The binder covers a patch of shikimate kinase, the enzyme that adds a phosphate to shikimate. The patch is built mostly from helices, with neighboring loops and a bit of strand. It is a mixed surface: acidic and basic side chains stand beside small polar ones, with a few greasy or aromatic spots among them. The binder is a 74-residue minibinder that lays two helices across this patch. Every structure here, and every verdict on binding, is computed by a prediction model; nothing has been measured.

Target, shikimate kinase: MKNIVLIGIMGCGKTTVAERLGEELKRPVLDTDALIEKDFGPIPKLFEQGEDYFREVESQIISRVSALEGVIISTGGGAVLREENVKALKKNGIIIFIDRPVDFIVKDIDCSGRPLLKNGPEALRSLAEKRYPIYKACCDYHVVSDNDLSHTIQRIVEILRKDGFIGP

Starting binder: QESREQKVRFLMASMEYFFEKLASLERQYAELSEAYRNGEIPEEELVKEYIKLARKVEIQFKILFPELRRFLKQ

A model of the two together, with the target as the first chain:
Amino acid sequence: MKNIVLIGIMGCGKTTVAERLGEELKRPVLDTDALIEKDFGPIPKLFEQGEDYFREVESQIISRVSALEGVIISTGGGAVLREENVKALKKNGIIIFIDRPVDFIVKDIDCSGRPLLKNGPEALRSLAEKRYPIYKACCDYHVVSDNDLSHTIQRIVEILRKDGFIGP
Amino acid sequence: QESREQKVRFLMASMEYFFEKLASLERQYAELSEAYRNGEIPEEELVKEYIKLARKVEIQFKILFPELRRFLKQ
């Protein structure tokens, strides 16, 4: 049973989508940023030791969760920047890019506790522009989340059922 | 809430990841050393690359030891 992996920029709704999808499909949900913080401490503290240190911690957590089966994995916004992470996630999983338009995200994002957004929400636009091609290139499915959450969940379920990743 | 068996599986996966990364870093060391011996890179570049490799090894230990300690507390 393949894992369902959600990628996208911070604030795109990956965590909420993952939780709702887990309820709908009756599958466990794992959030890689939450697992990092549980095992290694607050993400801002990890970045103080260098972004390279945080990225290695992230890669180790991704390697762990990728070894599971049938779970929903919500990833951090930078997880797919390393090809080794993409390879690990795809080994037994499918990648869904949750594309929430940046204008919606900047209206409601909380920049506290996000080291890459320490200069405010305008940093998000630059980050999203840089990362969008990476998300597009590595995803198996691209889902635009510009409507309500229920519509996004319904589209994901339809895709998964049509292609045989969940039962009829 | 993880079962005890699931926690052991994660620890074993962490050890496997650790040794795979060390093996990859060793291969990078060998490639750099050969490039220098073949005259493809100068000494200054070799030393800079060795420092980067040493940092990557240090990071792997910094990740592994806290994980082992957390397992012992359970």

In the starting design, helix 1 of the binder sets F10 against target R64 and L68, and Y17 against target S59, Q60 and S63. Binder K21 forms salt bridges with target E56 and E84. On helix 2, binder I63 packs among target F40, E56, V57 and Q60, while binder K62 lies on target Y53. Binder R70 reaches target D39, and binder E67 pairs with target R64. Each trial mutates the parent, meaning the best design so far, and a variant predicted to bind better becomes the next parent.

## Trial 1: R55->D, I59->V, E67->P

With R55->D, I59->V and E67->P, the overall complex is predicted to be more tightly bound, so all three mutations are carried forward. The contacts do not make this obvious. On helix 2, binder R55 had hydrogen-bonded to the backbone of target Q49 and paired with target D52; D55 touches nothing steadily. V59 is smaller than I59 and keeps target Y53 and E56 but lets go of D52. P67 gives up the salt bridge that E67 made with target R64 and rests on target F40 instead. Elsewhere, binder I63 gains packing on target Y53 and a hydrogen bond from its backbone to target Q60, while binder E2 loses its salt bridge with target K38. Several charged contacts vanish and a few others appear, so the list alone doesn't explain the gain, and no single mutation can claim it.

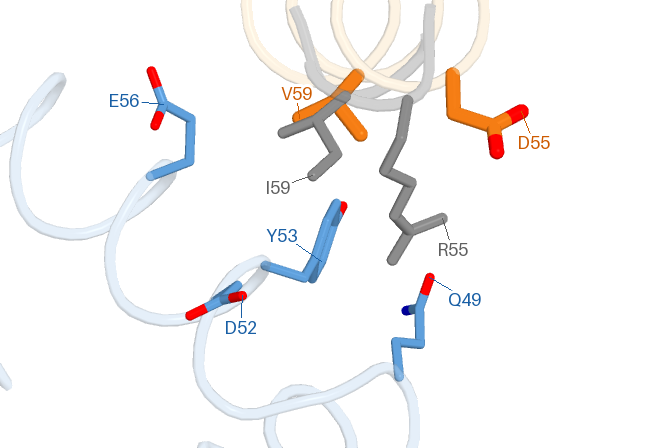
I59->V and R55->D in close-up, with the old side chains gray, the new ones orange and target residues Q49, D52, Y53 and E56 blue. Here and below, any dashes link polar atoms that lie close in one sampled model; the discussion ignores those that don't recur across predictions.

## Trial 2: Y17->F

Predicted affinity class for Y17->F: improved. The mutation joins the parent. Position 17 is on helix 1 of the binder, where the tyrosine ring packs on target S59, Q60 and S63 and its hydroxyl hydrogen-bonds to target E56. Phenylalanine keeps the ring and all three packing contacts but has no hydroxyl, so the hydrogen bond goes. Binder Q6 also loosens its hold on target L68. The contacts show only losses and so do not account for the gain. What they do suggest is that the ring matters more here than the hydroxyl.

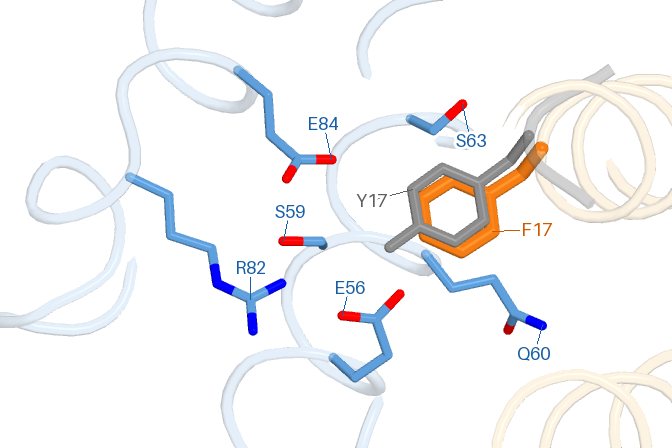
Y17->F in close-up, with target residues E56, S59, Q60, S63, R82 and E84.

## Trial 3: Q60->N, P67->M

The binder with Q60->N and P67->M should, by prediction, bind the target far less avidly than the parent, which stays as it was. Both positions are on helix 2. In the parent, binder Q60 packs on target E56 and hydrogen-bonds to it, while binder P67 only grazes target D39, F40, Q60 and R64. For the variant, the model cannot settle on a trustworthy arrangement, so there are no new contacts to read. Asparagine carries the same amide as glutamine on a shorter side chain, and it may fall short of target E56. That is an inference, and the methionine at 67 may share the blame.

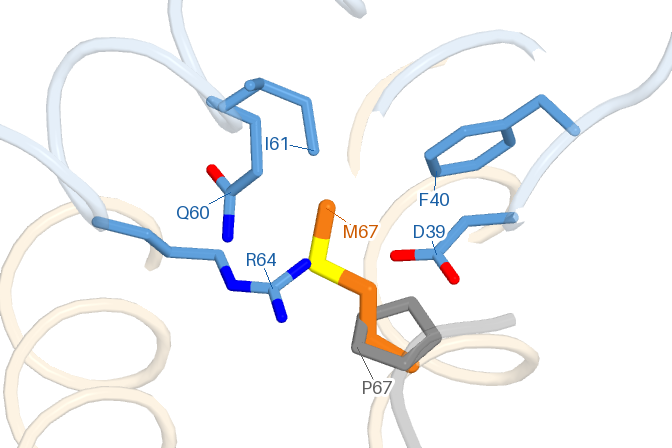
P67->M in close-up, with target residues D39, F40, Q60, I61 and R64.

## Trial 4: K62->S, R70->E

Think of K62->S with R70->E as a predicted downgrade to binding; the parent is kept. Binder K62, on helix 2, hydrogen-bonds to target Q49 and packs on target Y53. Serine is much shorter and only brushes Y53. Further along the same helix, binder R70 forms a salt bridge with target D39 and lies along target K38, despite sitting near the positive charges of K38 and R64. Glutamate reverses the charge, and E70 now faces D39 acid to acid. The likely reason for the loss is that favorable contacts disappear at both positions, though the trial cannot say which costs more.

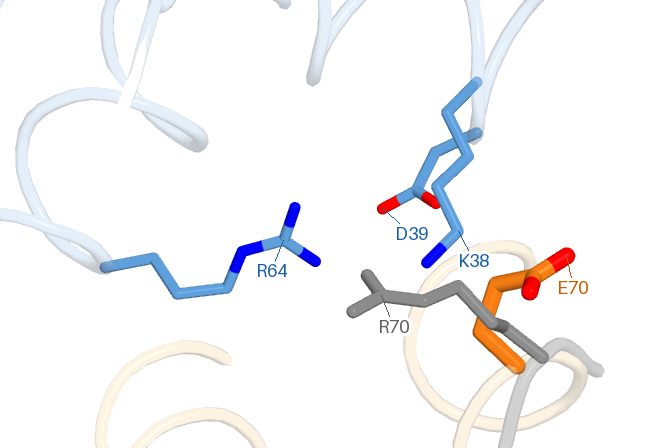
R70->E in close-up, with target residues K38, D39 and R64.

## Trial 5: E2->H, Q6->F, K21->E

If I had to sum up E2->H, Q6->F and K21->E in a word, it'd be worse, and by a wide margin in the prediction. The parent stands. In it, binder E2, in the loop before helix 1, has no steady partner, and binder Q6 just skims target L68. Binder K21 is the busy one, forming salt bridges with target E56 and E84 although target R82 is close by. The variant gives no reliable pose to compare. A glutamate at 21 would bring a negative charge toward two target acids, which plausibly hurts, but the trial does not separate it from the other two mutations.

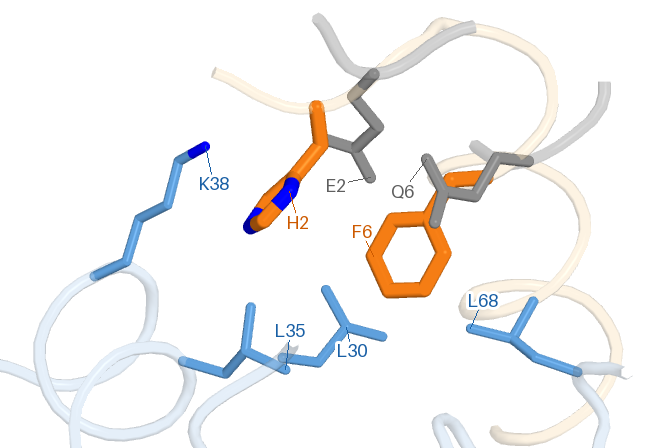
Q6->F and E2->H in close-up, with the variant laid onto the earlier design's pose and target residues L30, L35, K38 and L68.

## Trial 6: F10->A, P67->K

With F10->A and P67->K, the overall complex is predicted to be much more loosely bound, and the parent is unchanged. Binder F10, on helix 1, packs across target R64 and L68. Binder P67, on helix 2, has only light contact with target D39, F40, Q60 and R64. No dependable placement comes out for the variant. Alanine has little side chain with which to cover R64 and L68, so lost packing is a reasonable suspicion. The new lysine at 67 is changed at the same time, and its share remains unknown.

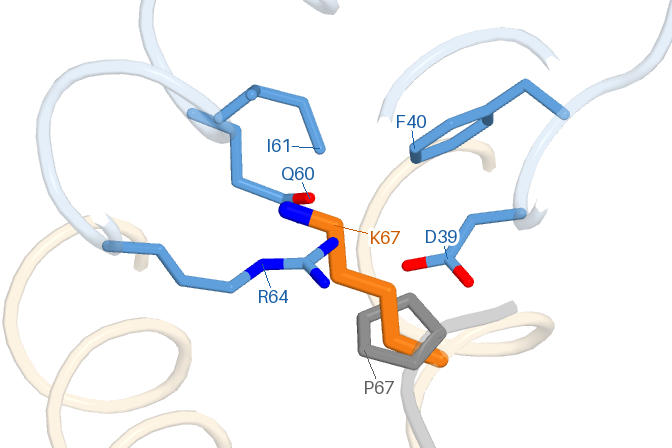
P67->K in close-up, with the variant laid onto the earlier design's pose and target residues D39, F40, Q60, I61 and R64.

## Trial 7: F17->E

Predicted affinity class for F17->E: severely compromised. The parent keeps its phenylalanine. This mutation is made alone, so the result belongs to position 17. Binder F17 packs its ring on target S59, Q60 and S63, in the neighborhood of target E56. With glutamate, the model loses confidence in how the two proteins fit together. The probable reason is that an acid replaces a neutral ring where the target already has negative charge nearby.

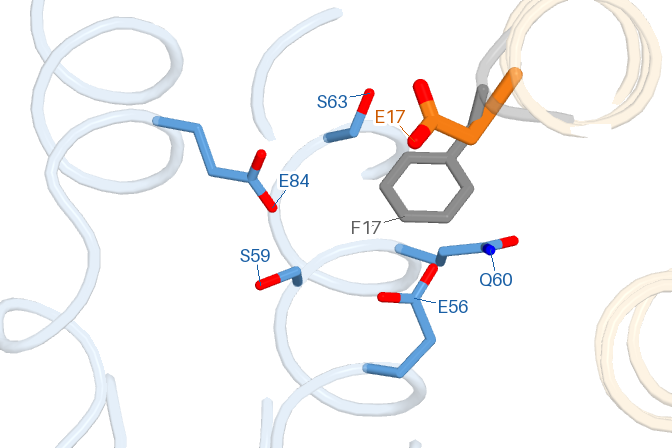
F17->E in close-up, with target residues E56, S59, Q60, S63 and E84.

## Trial 8: F17->H, P67->Q, R70->H

The binder with F17->H, P67->Q and R70->H should bind the target far less avidly than the parent, according to the prediction, so nothing is carried forward. Binder F17 is the ring on target S59, Q60 and S63; binder P67 makes slight contacts around target F40 and R64; binder R70 pairs with target D39 and packs on target K38. The variant has no pose firm enough to show what replaces them. Histidine is aromatic too, but smaller and more polar than phenylalanine, so it may be a poorer fit at 17. With three positions changed at once, that stays a guess.

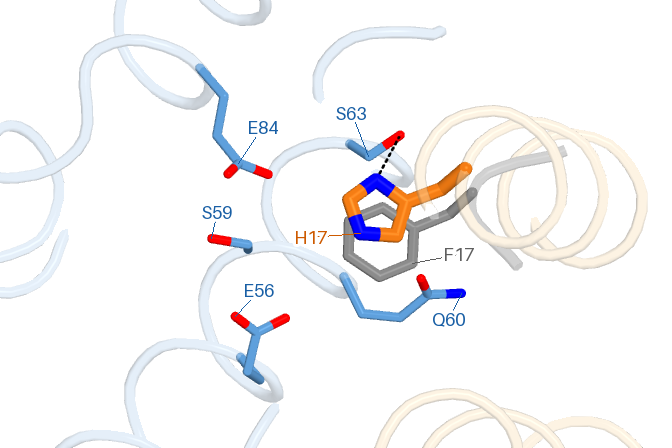
F17->H in close-up, with target residues E56, S59, Q60, S63 and E84.

## Trial 9: S14->N, Q60->N, K62->Y

Think of S14->N, Q60->N and K62->Y together as a large predicted downgrade to binding. The parent remains. Binder S14, on helix 1, hardly meets target R64. On helix 2, binder Q60 hydrogen-bonds to target E56, and binder K62 hydrogen-bonds to target Q49 while packing on target Y53. The variant's interface is not predicted reliably. This is the second poor result for a set containing Q60->N, which fits the idea that the shorter amide serves target E56 less well. Since Q60->N has never been tried alone, the idea is unproven.

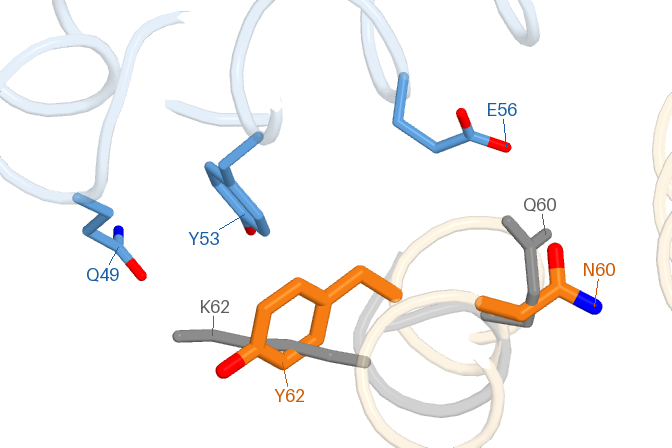
K62->Y and Q60->N in close-up, with the variant laid onto the earlier design's pose and target residues Q49, Y53 and E56.

## Trial 10: I63->L

If I had to sum up I63->L in a word, it'd be worse, again as a prediction, and the parent keeps isoleucine. Binder I63 is on helix 2, packed against target F40, Y53 and E56, with its backbone hydrogen-bonded to target Q60. Leucine is equally greasy and the same size, but branches differently. It keeps F40, E56 and the backbone hydrogen bond, gains target V57 and loses target Y53. The lost contact with the Y53 ring may explain the decline, which would make side-chain shape, not greasiness, the issue here.

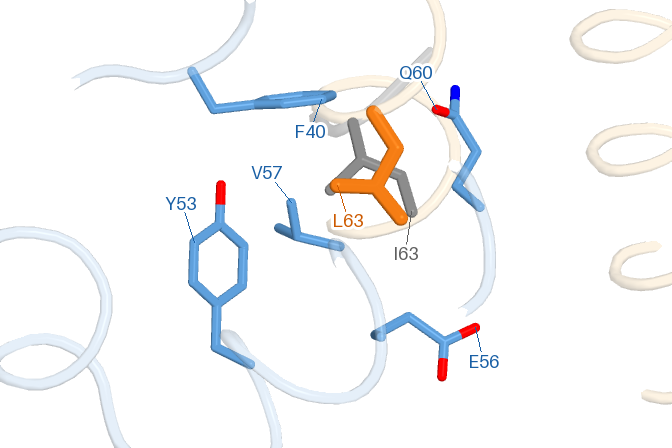
I63->L in close-up, with target residues F40, Y53, E56, V57 and Q60.

## Trial 11: S14->E, K62->L, P67->Y

With S14->E, K62->L and P67->Y, the overall complex is predicted to be much more loosely bound, so the parent holds. Binder S14 has little more than a passing contact with target R64, and binder P67 is similarly light on its neighbors. Binder K62 does more, with its hydrogen bond to target Q49 and its packing on target Y53. No trustworthy interface emerges for the variant. Leucine could still pack on Y53 but cannot hydrogen-bond to Q49 through its side chain, which may be part of the cost. The other two mutations could matter as much.

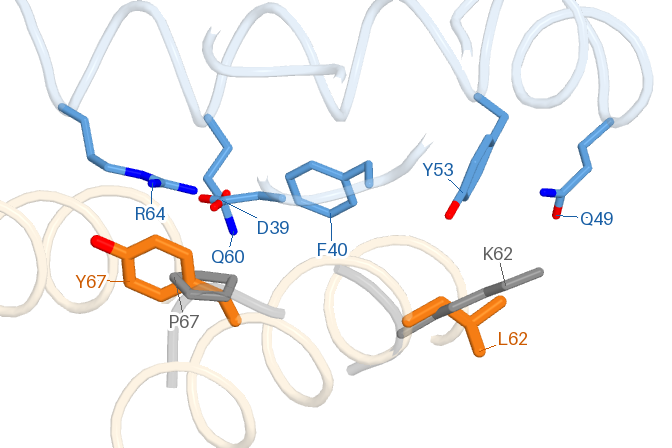
P67->Y and K62->L in close-up, with the variant laid onto the earlier design's pose and target residues D39, F40, Q49, Y53, Q60 and R64.

## Trial 12: F10->E

Predicted affinity class for F10->E: improved. The glutamate enters the parent. On helix 1, binder F10 packed on target R64 and L68. E10 still packs on both and adds a salt bridge with R64, a natural match of acid and base and the likeliest reason for the gain. Nearby, binder Q6 packs on target L68 and binder R9 on target E69, while on helix 2 binder I63 gains packing on target Q60.

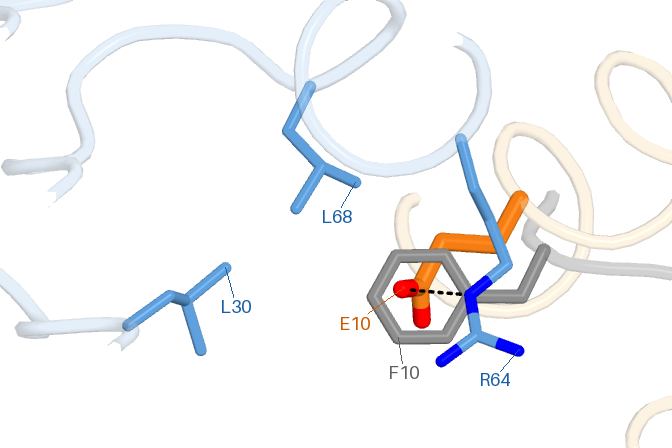
F10->E in close-up, with target residues L30, R64 and L68.

## Trial 13: R9->K

The binder with R9->K should bind the target about as avidly as the parent, by prediction, so the parent keeps arginine. Binder R9, on helix 1, packs on target E69 and forms a salt bridge with it. Lysine has the same charge, but K9 makes only faint contact with target A67, L68 and E69. Since the salt bridge is lost at no clear cost, it probably adds little to the predicted binding.

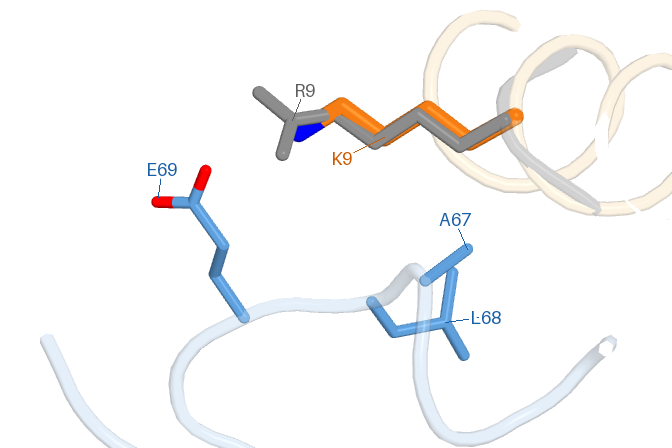
R9->K in close-up, with target residues A67, L68 and E69.

## Trial 14: P67->R

Think of P67->R as a large predicted downgrade to binding; the parent retains proline. Here position 67 is tested by itself. Binder P67, on helix 2, packs on target R64. Once arginine replaces it, the model finds no arrangement it can trust. Placing a positive side chain beside the target's own arginine probably causes repulsion, and the same concern would apply to the lysine tried here earlier.

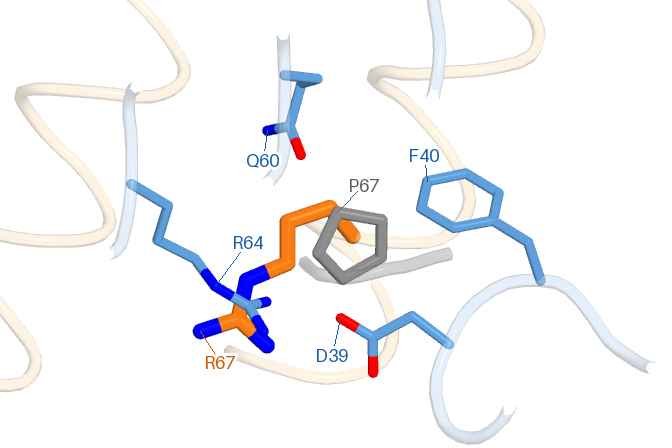
P67->R in close-up, with target residues D39, F40, Q60 and R64.

## Trial 15: E2->L, K21->R

If I had to sum up E2->L and K21->R in a word, it'd be better, as far as the prediction goes, and both mutations are carried forward. Binder E2, in the loop before helix 1, had no steady contact; L2 packs on target P28, L30 and L68. On helix 1, R21 keeps the salt bridges that K21 made with target E56 and E84, still near target R82, and adds packing on E56. A greasy side chain meeting a greasy patch is a sensible reason for the gain, but the two mutations were made together and their shares can't be divided.

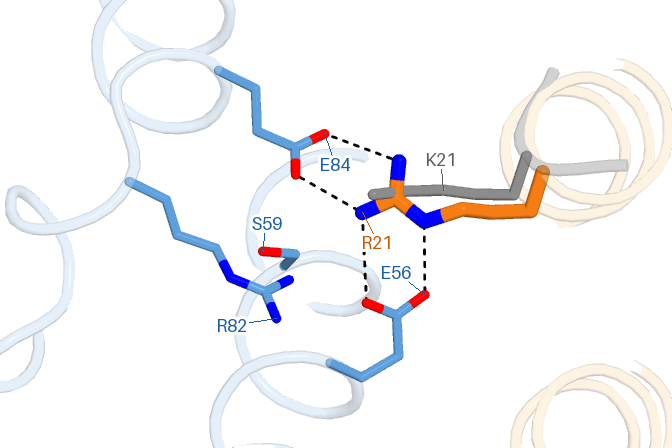
K21->R in close-up, with target residues E56, S59, R82 and E84.

## The best design

The best design is the one from trial 15. It carries E2->L, F10->E, Y17->F, K21->R, R55->D, I59->V and E67->P, and is predicted to bind far better than the starting binder.

Final binder: QLSREQKVRELMASMEFFFERLASLERQYAELSEAYRNGEIPEEELVKEYIKLADKVEVQFKILFPPLRRFLKQ

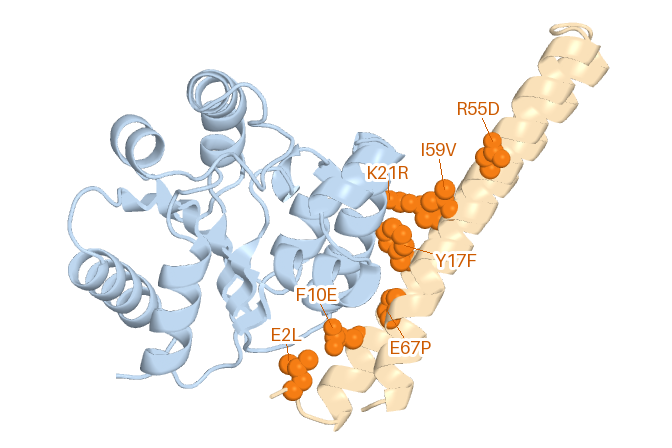
The whole final complex, with the target pale blue, the binder pale orange and the side chains that differ from the start shown as orange spheres.

## What this target wants from a binder

On helix 1, the predictions favor a plain aromatic ring at binder position 17, over target S59, Q60 and S63. Phenylalanine does better than tyrosine, and glutamate does very badly. Position 10 suits an acid that can pair with target R64 while packing on L68. Position 21 suits a positive side chain between target E56 and E84; arginine is in the best design, though its edge over lysine was never isolated. A greasy residue at position 2 can cover target P28, L30 and L68, with the same caution. Position 9 tolerates either arginine or lysine.

On helix 2, isoleucine at 63 is preferred to leucine beside target F40 and Y53. Keeping glutamine at 60 for target E56, lysine at 62 for target Q49 and Y53, and arginine at 70 for target D39 looks prudent, although replacements there were only tested in combination. Proline at 67 is the safe choice, and arginine there, next to target R64, is the clearest thing to avoid.

More broadly, the predictions favor matching charge to charge: acids toward target R64, bases toward target E56, E84 and D39. They also warn against counting contacts too literally, since two of the gains came with salt bridges or hydrogen bonds lost.